# Side-chain substitutions in a minibinder against ribosomal protein bS6

A protein surface that mixes nonpolar and charged side chains poses a double problem: a binder must cover the former without leaving the latter deprived of both water and partners. The site examined here, on small ribosomal subunit protein bS6 from Chloroflexota, was such a surface, formed by β-strands and adjoining loops.

Target sequence: MDVITERIYDYEIGMIVTPDATEEELSSIIDKVNTLITDSGGSVKETDIRGVKRMLYPIKKFREGLYVFQQFSVESNKVSVINNHLNINQSVLRYLITRL

Starting design, a helical minibinder of 94 residues: SEEEFFKALRKLKEKMVKIIRNFLEKYGEKLEKLLKKKKYYARKLEKLLDMFAVNFAFADFSKSSEARRKYLKNAKKYSKKLEEFFDELEKEIQ

Structure prediction before any mutation:
């Protein structure tokens, strides 16, 4: 009996975190995403913290946001787990997961 | 090239700023009245602006050339959707 698996792809998460997040809060967000990726059988390739940047317009009254990008690989059917987690995190103002 | 990418990104921003400014100059008060009256238009405008802005910002700030191209492609898509929606708003205002 053949096992049917989803294909593994490379992705990038771009996220905008509240600019007043502490170093501890930011580390917690990143660590949880890393854990979700590895628990899903994926691997984290790169994390790039770009820092606080001015936005084109305010989000929830913030005029700046803390920009973080993470590259990883995972089976495509596991991306929803990461989406669901990011959707409920109130410190994450916006995010996109893009297949590379 | 990276230079060509960021040139395209700046051109897209300039285009959208001009379109938005021109629409507000011509229809600003009427648009405000419409958006207060009909939440559908307000929500759709907010969604399209948000999607354009996020993809534009990620195109600008990502270090990945591959991701940047995808963000720019999306920003262009939402820019076109915004232009089409402004046409719809114009008809509704008139």
């Amino acid at each position: 009996m053949d096992v049917i698996t989803e294909r593994i792809y490379d992705y990038e998460i771009g996220m905008i975190v509240t600019p007043d997040a502490t170093e501890e809060e930011l580390s917690s967000i990143i660590d949880k995403v890393n854990t979700l990726i590895t628990d899903s059988g994926g691997s984290v390739k790169e994390t790039d913290i770009r820092g606080v940047k001015r936005m084109l317009y305010p989000i929830k009254k913030f005029r700046e946001g803390l920009y973080v990008f993470q590259q990883f690989s995972v089976e495509s059917n596991k991306v929803s787990v990461i989406n669901n987690h990011l959707n409920i995190n109130q410190s994450v103002l916006r995010y996109l997961i893009t297949r590379l | 090239s990276e230079e060509e990418f960021f040139k395209a990104l700046r051109k897209l921003k300039e285009k959208m700023v001009k379109i938005i400014r021109n629409f507000l100059e011509k229809y600003g008060e009427k648009l405000e009245k419409l958006l207060k009256k009909k939440k559908y238009y307000a929500r759709k405008l907010e969604k399209l602006l948000d999607m354009f802005a996020v993809n534009f910002a990620f195109a600008d700030f990502s270090k990945s050339s591959e991701a940047r191209r995808k963000y720019l492609k999306n920003a262009k898509k939402y820019s076109k959707k915004l232009e089409e929606f402004f046409d719809e708003l114009e008809k509704e205002i008139q």

All structures and effects on binding were inferred by computation, and none was measured. Each variant was made from, and compared with, the best design so far, termed the template. Substitutions were always in the binder.

## 1. Phe56 to His, Phe61 to Glu and Ser64 to Asn

Together these substitutions left predicted affinity essentially unchanged. In helix 2, His56 gave up the packing against target Leu56, while Glu61 kept the phenylalanine's contacts and added a salt bridge to target Arg50. In the following loop, Asn64 lost the serine's hydrogen bond to target Gln71. Gains and losses may have cancelled, and the starting design remained the template.

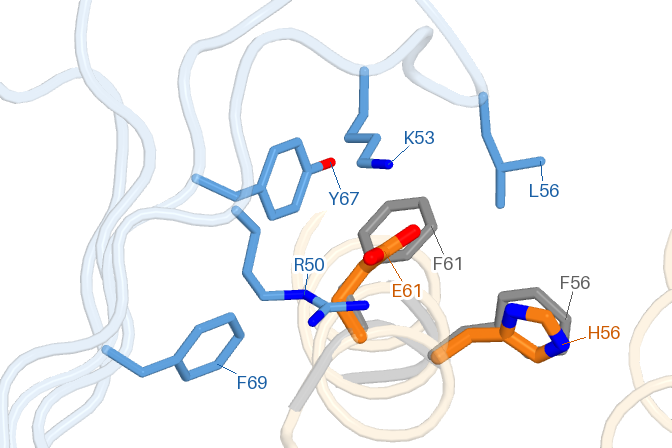
Phe61 to Glu and Phe56 to His (old side chains gray, new ones orange), with target Arg50, Lys53, Leu56, Tyr67 and Phe69 in blue. In every panel, a dashed line is a polar contact in that particular model; a bond that most other predictions lack is treated as absent in the text.

## 2. Val17 to His

Val17 to His, in helix 1, was predicted to leave binding as it was and was not retained. Neither side chain made lasting contact with the target.

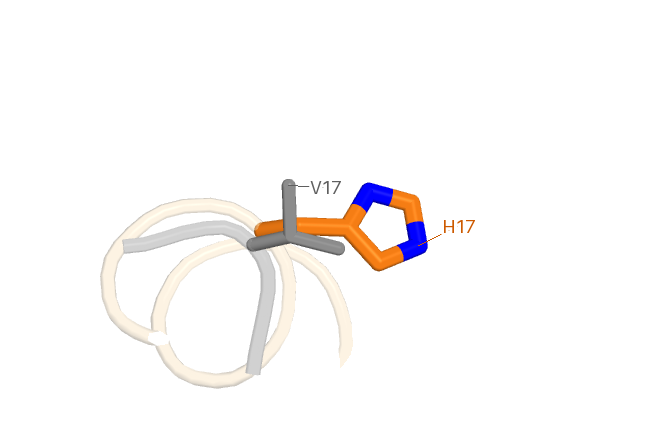
Val17 to His, with no target residue near enough to draw.

## 3. Lys13 to Ile, Asp50 to Glu and Phe61 to His

This variant was expected to bind about as well as the template, which stayed in place. Ile13 in helix 1 gained packing against target Leu56. Glu50 in helix 2 preserved the salt bridge to target Arg94 but lost the hydrogen bond and packing with target Tyr57. His61, another flat ring, reproduced the phenylalanine's contacts.

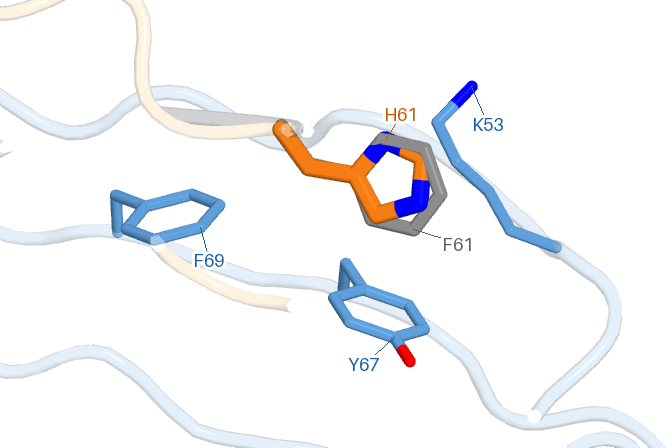
Phe61 to His beside target Lys53, Tyr67 and Phe69.

## 4. Ile20 to Val

Ile20 to Val made no appreciable difference to predicted affinity and was set aside. It shortened a helix 1 side chain that had no persistent target contact in this template.

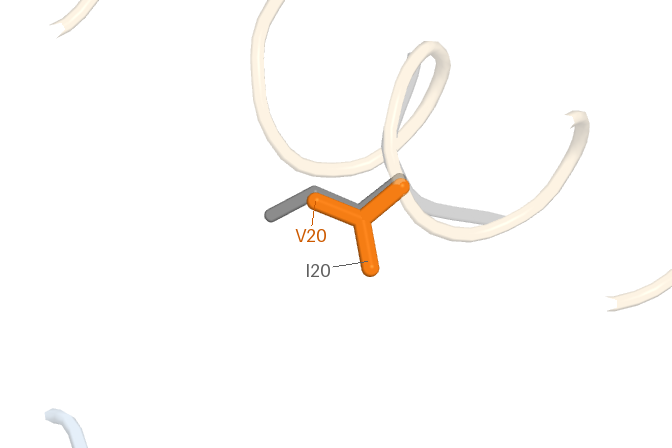
Ile20 to Val, with no target residue within drawing range.

## 5. Lys47 to Tyr, Phe61 to Glu and Lys63 to Arg

The combination was predicted to be neutral and was not carried forward. Position 47 in helix 2 did not engage the target with either side chain, and Glu61 again paired with target Arg50. In the loop, Arg63 inherited the lysine's mixed surroundings, a salt bridge to target Asp48 close to the like charge of target Arg50.

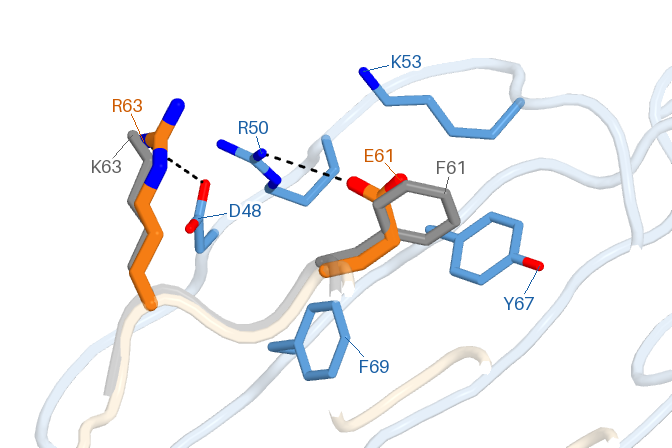
Phe61 to Glu and Lys63 to Arg with target Asp48, Arg50, Lys53, Tyr67 and Phe69.

## 6. Glu66 to Lys

Reversing this charge in helix 3 left predicted affinity similar, and the template stood. Both side chains lay against target Leu100, a contact that probably depended little on their charged ends.

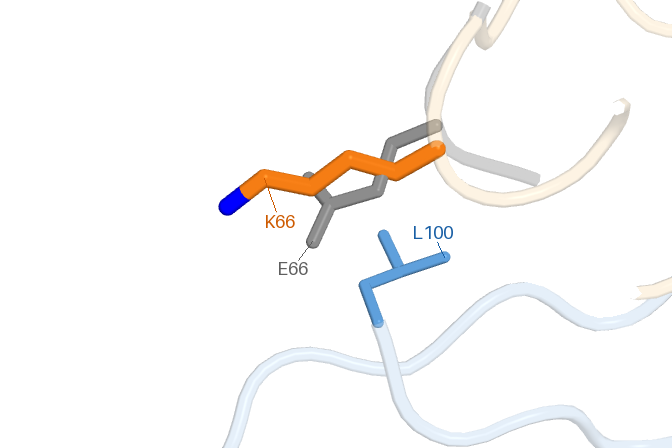
Glu66 to Lys next to target Leu100.

## 7. Ala53 to Thr

Ala53 to Thr, in helix 2, was predicted to improve binding. Alanine had touched Leu56 and Tyr57 in a target loop, whereas threonine contacted target Tyr57 and Ile59. Binder Ile20 and Leu49 also closed on target Tyr57, and binder Lys13 on target Leu56. The small branched side chain apparently allowed a better fit around this largely nonpolar loop, outweighing losses that included the hydrogen bond from binder Asp50 to target Tyr57. This variant became the template.

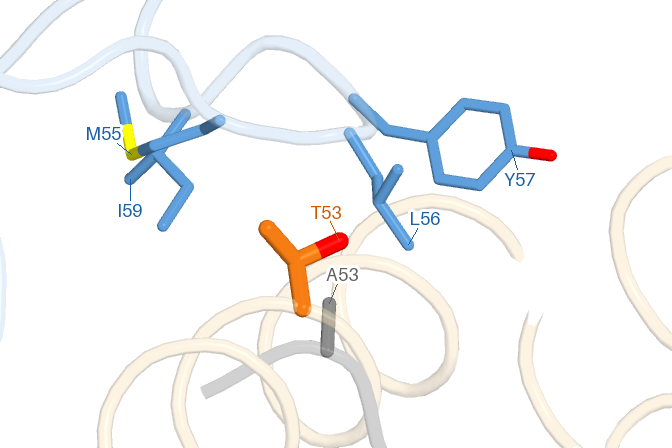
Ala53 to Thr with target Met55, Leu56, Tyr57 and Ile59.

## 8. Phe61 to Gly

Phe61 to Gly was predicted to have little effect on binding and was not adopted. Packing against target Lys53, Tyr67 and Phe69 disappeared with the ring, while the backbone hydrogen bond to target Arg50 survived. Despite its contacts, the ring seemed to contribute little on balance.

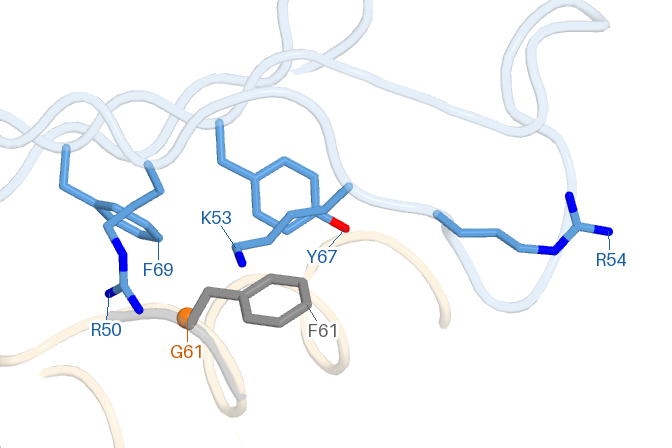
Phe61 to Gly near target Arg50, Lys53, Tyr67 and Phe69.

## 9. Phe52 to Tyr, Phe58 to Val and Lys63 to Asn

This variant was expected to be a much weaker binder and was discarded. Phe58 in helix 2 had covered Gly14, Met15, Ile16, Tyr67, Phe69 and Leu96 on the target's strands, of which valine reached only Gly14 and Phe69. In the same helix, Tyr52 added contact with target Tyr57. Asn63 exchanged a salt bridge for hydrogen bonds to target Asp48 and Arg50, and binder Phe61 lost its backbone bond to the latter. The uncovered nonpolar surface was a plausible cause, although this variant could not separate the substitutions.

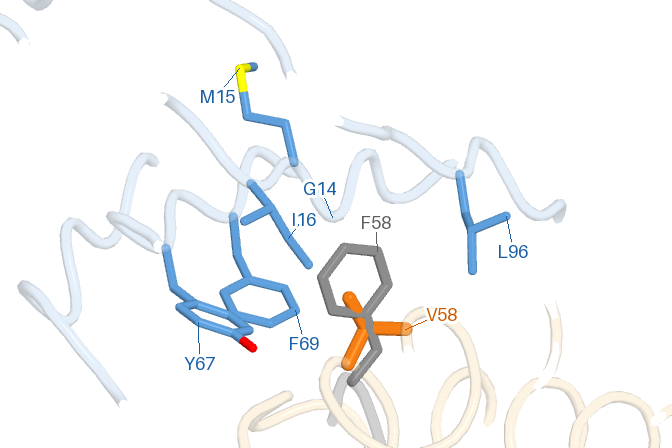
Phe58 to Val with target Gly14, Met15, Ile16, Tyr67, Phe69 and Leu96.

## 10. Tyr71 to Asn

Tyr71 to Asn, in helix 3, was predicted to impair binding, so tyrosine was kept. It had hydrogen-bonded to target Glu12 while resting on target Leu96, serving a charged and a nonpolar neighbour at once. Asparagine, apparently too short for either role, only grazed target Leu96 and Thr98.

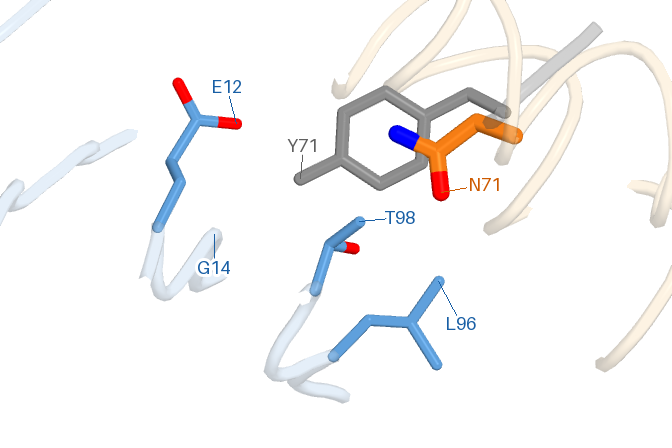
Tyr71 to Asn beside target Glu12, Gly14, Leu96 and Thr98.

## 11. Phe58 to Val

With Phe58 to Val alone, predicted affinity was lower, and the template was retained. Valine again failed to reach target Met15, Ile16, Tyr67 and Leu96, which suggested that the space over target Gly14 called for a large side chain. The decline was smaller than in variant 9, implying that one or both of the other substitutions there had added to the damage.

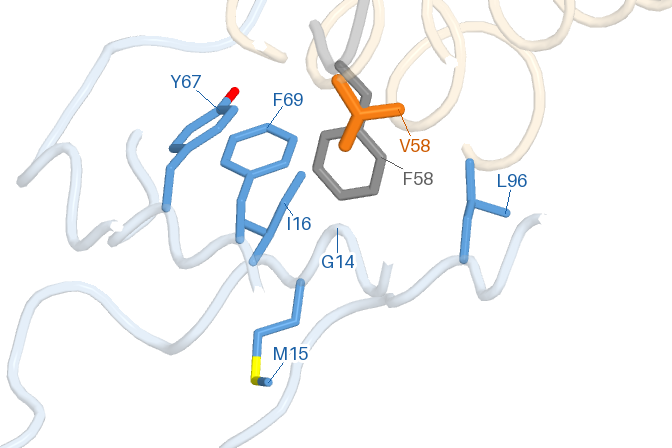
Phe58 to Val among target Gly14, Met15, Ile16, Tyr67, Phe69 and Leu96.

## 12. Val17 to His, Ile20 to Pro and Phe61 to Leu

Predicted affinity stayed level, and these substitutions were not taken up. His17, like valine, only brushed target Tyr57, and Pro20 loosened the isoleucine's packing on that residue, although binder Met16 gained a backbone hydrogen bond to it. Leu61 preserved the phenylalanine's contacts. Proline often disrupts helices, but no net penalty emerged here.

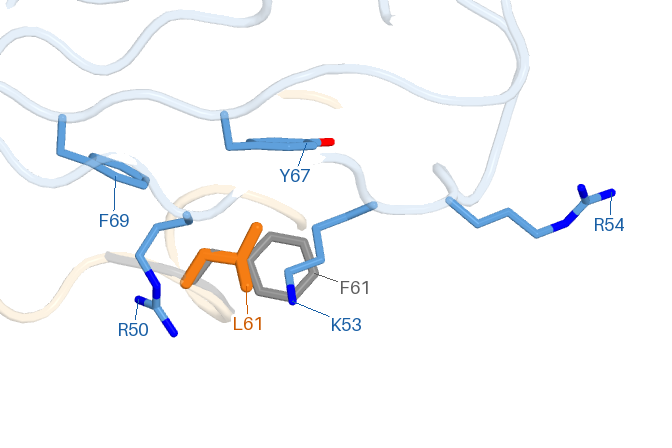
Phe61 to Leu with target Arg50, Lys53, Tyr67 and Phe69.

## 13. Thr53 to Tyr, Asn55 to Tyr and Ser62 to Val

This set was predicted to diminish binding sharply and was rejected. Tyr53 reached target Met55 and Leu56 but left target Ile59, and binder Lys13, Ile20 and Leu49 lost their hold on that loop, as though the bulky ring had displaced them. Tyr55 in helix 2 gained packing on target Leu96, while Val62 in the binder's loop could not keep the serine's hydrogen bond to target Glu12. Either loss could have contributed.

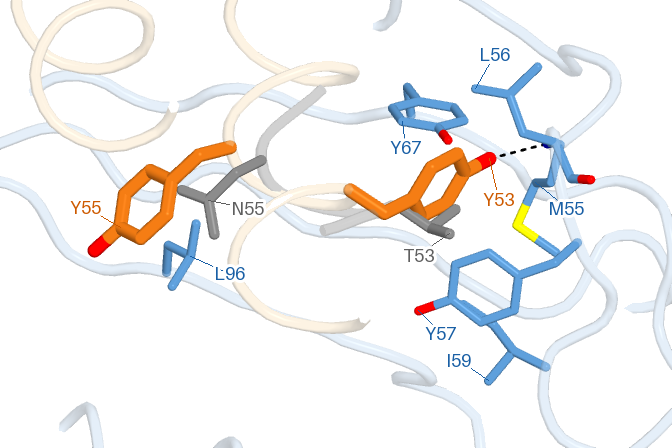
Thr53 to Tyr and Asn55 to Tyr with target Met55, Leu56, Tyr57, Ile59, Tyr67 and Leu96.

## 14. Lys7 to Arg

Lys7 to Arg was predicted to be neutral, leaving the template unaltered. It conserved a positive charge at a helix 1 position with no stable target contact.

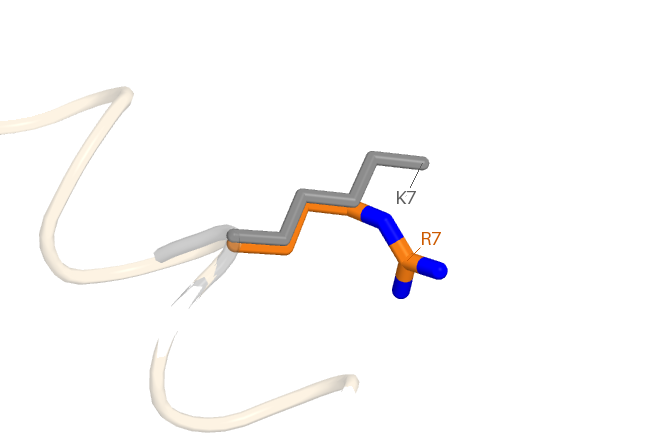
Lys7 to Arg, with no target residue close enough to be shown.

## 15. Phe61 to Tyr, Glu66 to Arg and Tyr71 to Ile

Predicted affinity was far lower for this variant, which was dropped. Tyr61 added a hydrogen bond to the backbone of target Arg54, and Arg66 stayed against target Leu100. Ile71, however, lost the bond to target Glu12 and most of the contact with target Leu96, making it a likely contributor in light of variant 10. Binder Lys13, Ile20 and Leu49 also disengaged from the target loop, which the local changes did not readily explain.

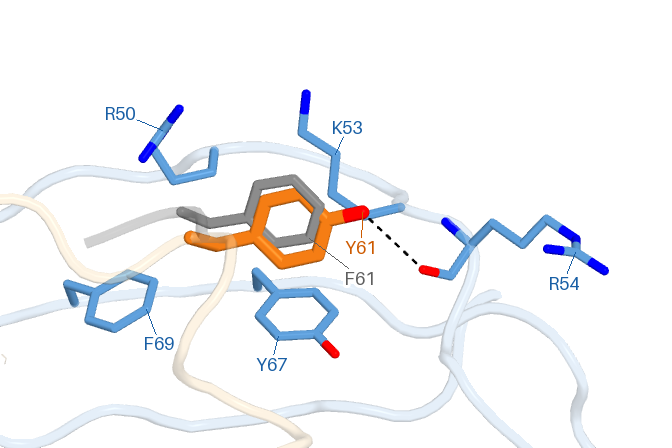
Phe61 to Tyr with target Arg50, Lys53, Arg54, Tyr67 and Phe69.

## 16. Leu49 to Tyr

Leu49 to Tyr, in helix 2, was expected to give a weaker binder, and leucine was kept. The new ring still met target Tyr57, but binder Ile20 lost contact with that residue, and binder Asp50 and Thr53 parted from target Ile59. The added bulk probably disturbed the neighbouring packing.

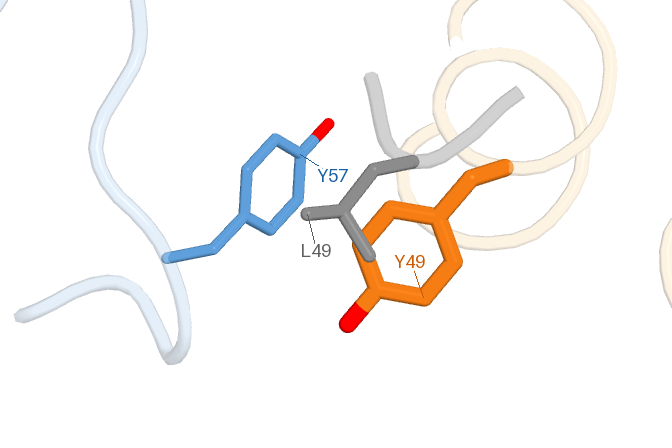
Leu49 to Tyr beside target Tyr57.

## 17. Phe52 to Met

Phe52 to Met left predicted binding about the same and was not retained. Methionine only skimmed target Leu56, where the ring had packed, suggesting that this contact was dispensable.

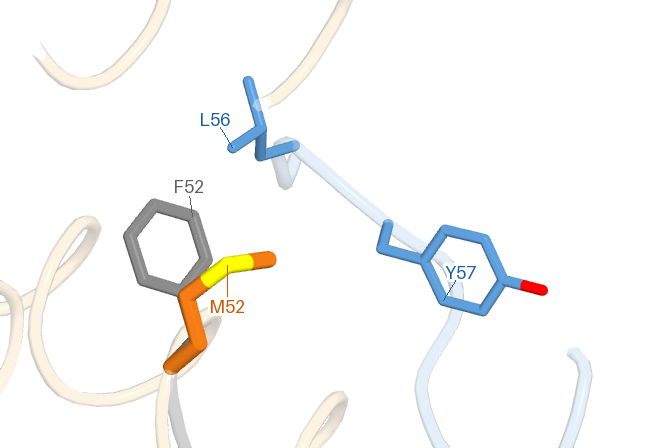
Phe52 to Met near target Leu56 and Tyr57.

## 18. Lys70 to Arg

With Lys70 to Arg in helix 3, the design was expected to bind much like the template and did not replace it. Both long, basic side chains lay along target Thr98 and hydrogen-bonded to the backbone of target Arg99. Arginine's extra packing on the latter brought no evident benefit.

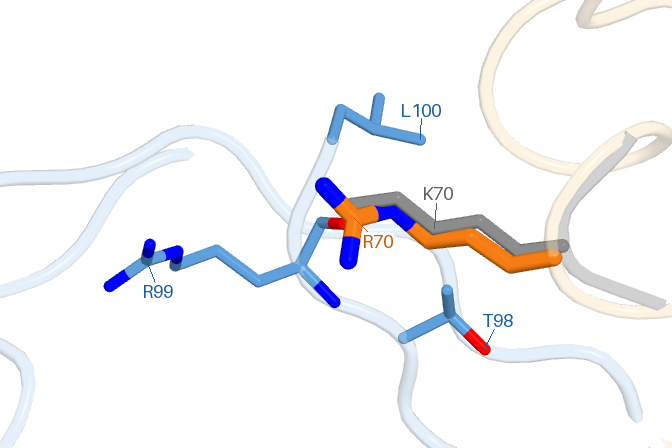
Lys70 to Arg with target Thr98, Arg99 and Leu100.

## 19. Met16 to Ile, Met51 to Asp and Phe61 to Leu

These substitutions were together predicted to boost binding and were carried forward. In helix 2, Met51 had scarcely reached target Leu96, whereas Asp51 formed a salt bridge with target Arg94, taking over from binder Asp50. Ile16 in helix 1 remained marginal to target Tyr57, Leu61 kept the phenylalanine's contacts, and binder Lys63 no longer lay near the like charge of target Arg50. A better arrangement of charges may explain the gain, but no substitution was tested alone.

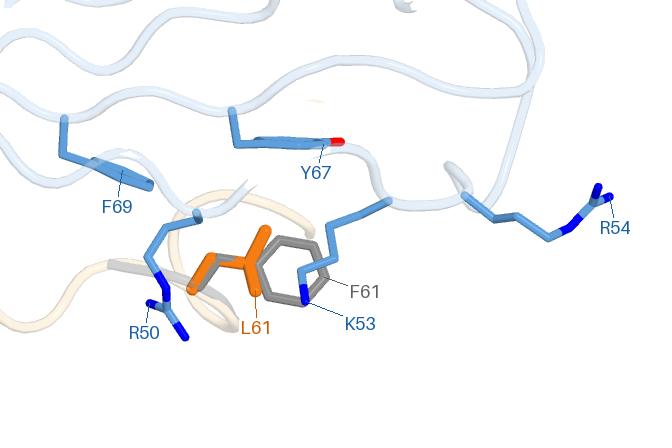
Phe61 to Leu beside target Arg50, Lys53, Arg54, Tyr67 and Phe69.

## The resulting design and the preferences of the site

Variant 19 was the best design overall. It carried Met16 to Ile, Met51 to Asp, Ala53 to Thr and Phe61 to Leu. Its predicted affinity was higher than that of the starting design, and its interface was modelled with confidence.

Final sequence: SEEEFFKALRKLKEKIVKIIRNFLEKYGEKLEKLLKKKKYYARKLEKLLDDFTVNFAFADLSKSSEARRKYLKNAKKYSKKLEEFFDELEKEIQ

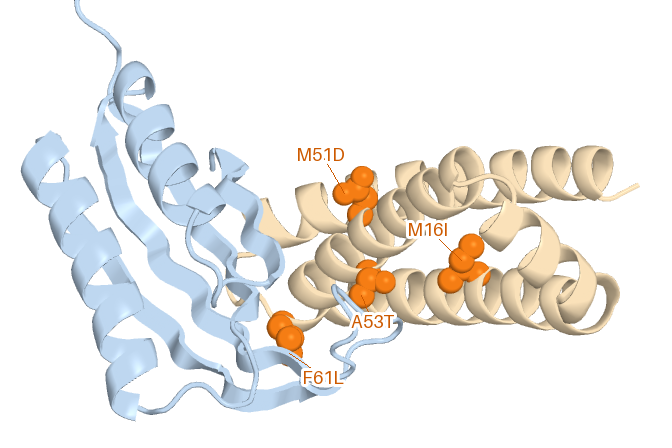
The final complex, with the target in pale blue, the binder in pale orange and side chains that differ from the start as orange spheres.

Over the target's strands, the predictions favored a large aromatic ring at binder position 58, covering the patch around target Gly14, and tyrosine at position 71, spanning target Glu12 and Leu96. Against the target loop bearing Tyr57 and Ile59, they favored moderate size, with threonine at binder position 53 and leucine at 49. Support for an acid at binder position 51 facing target Arg94, and for serine at 62 bonding to target Glu12, came only from combined substitutions.

Binder position 61 tolerated varied side chains, and even none, with its backbone bond to target Arg50 intact. Single substitutions at binder positions 52, 66 and 70 also mattered little. The changes to avoid, according to the predictions, were replacing the rings at 58 and 71 with smaller side chains and crowding the target loop with bulky residues at binder position 49 and probably 53.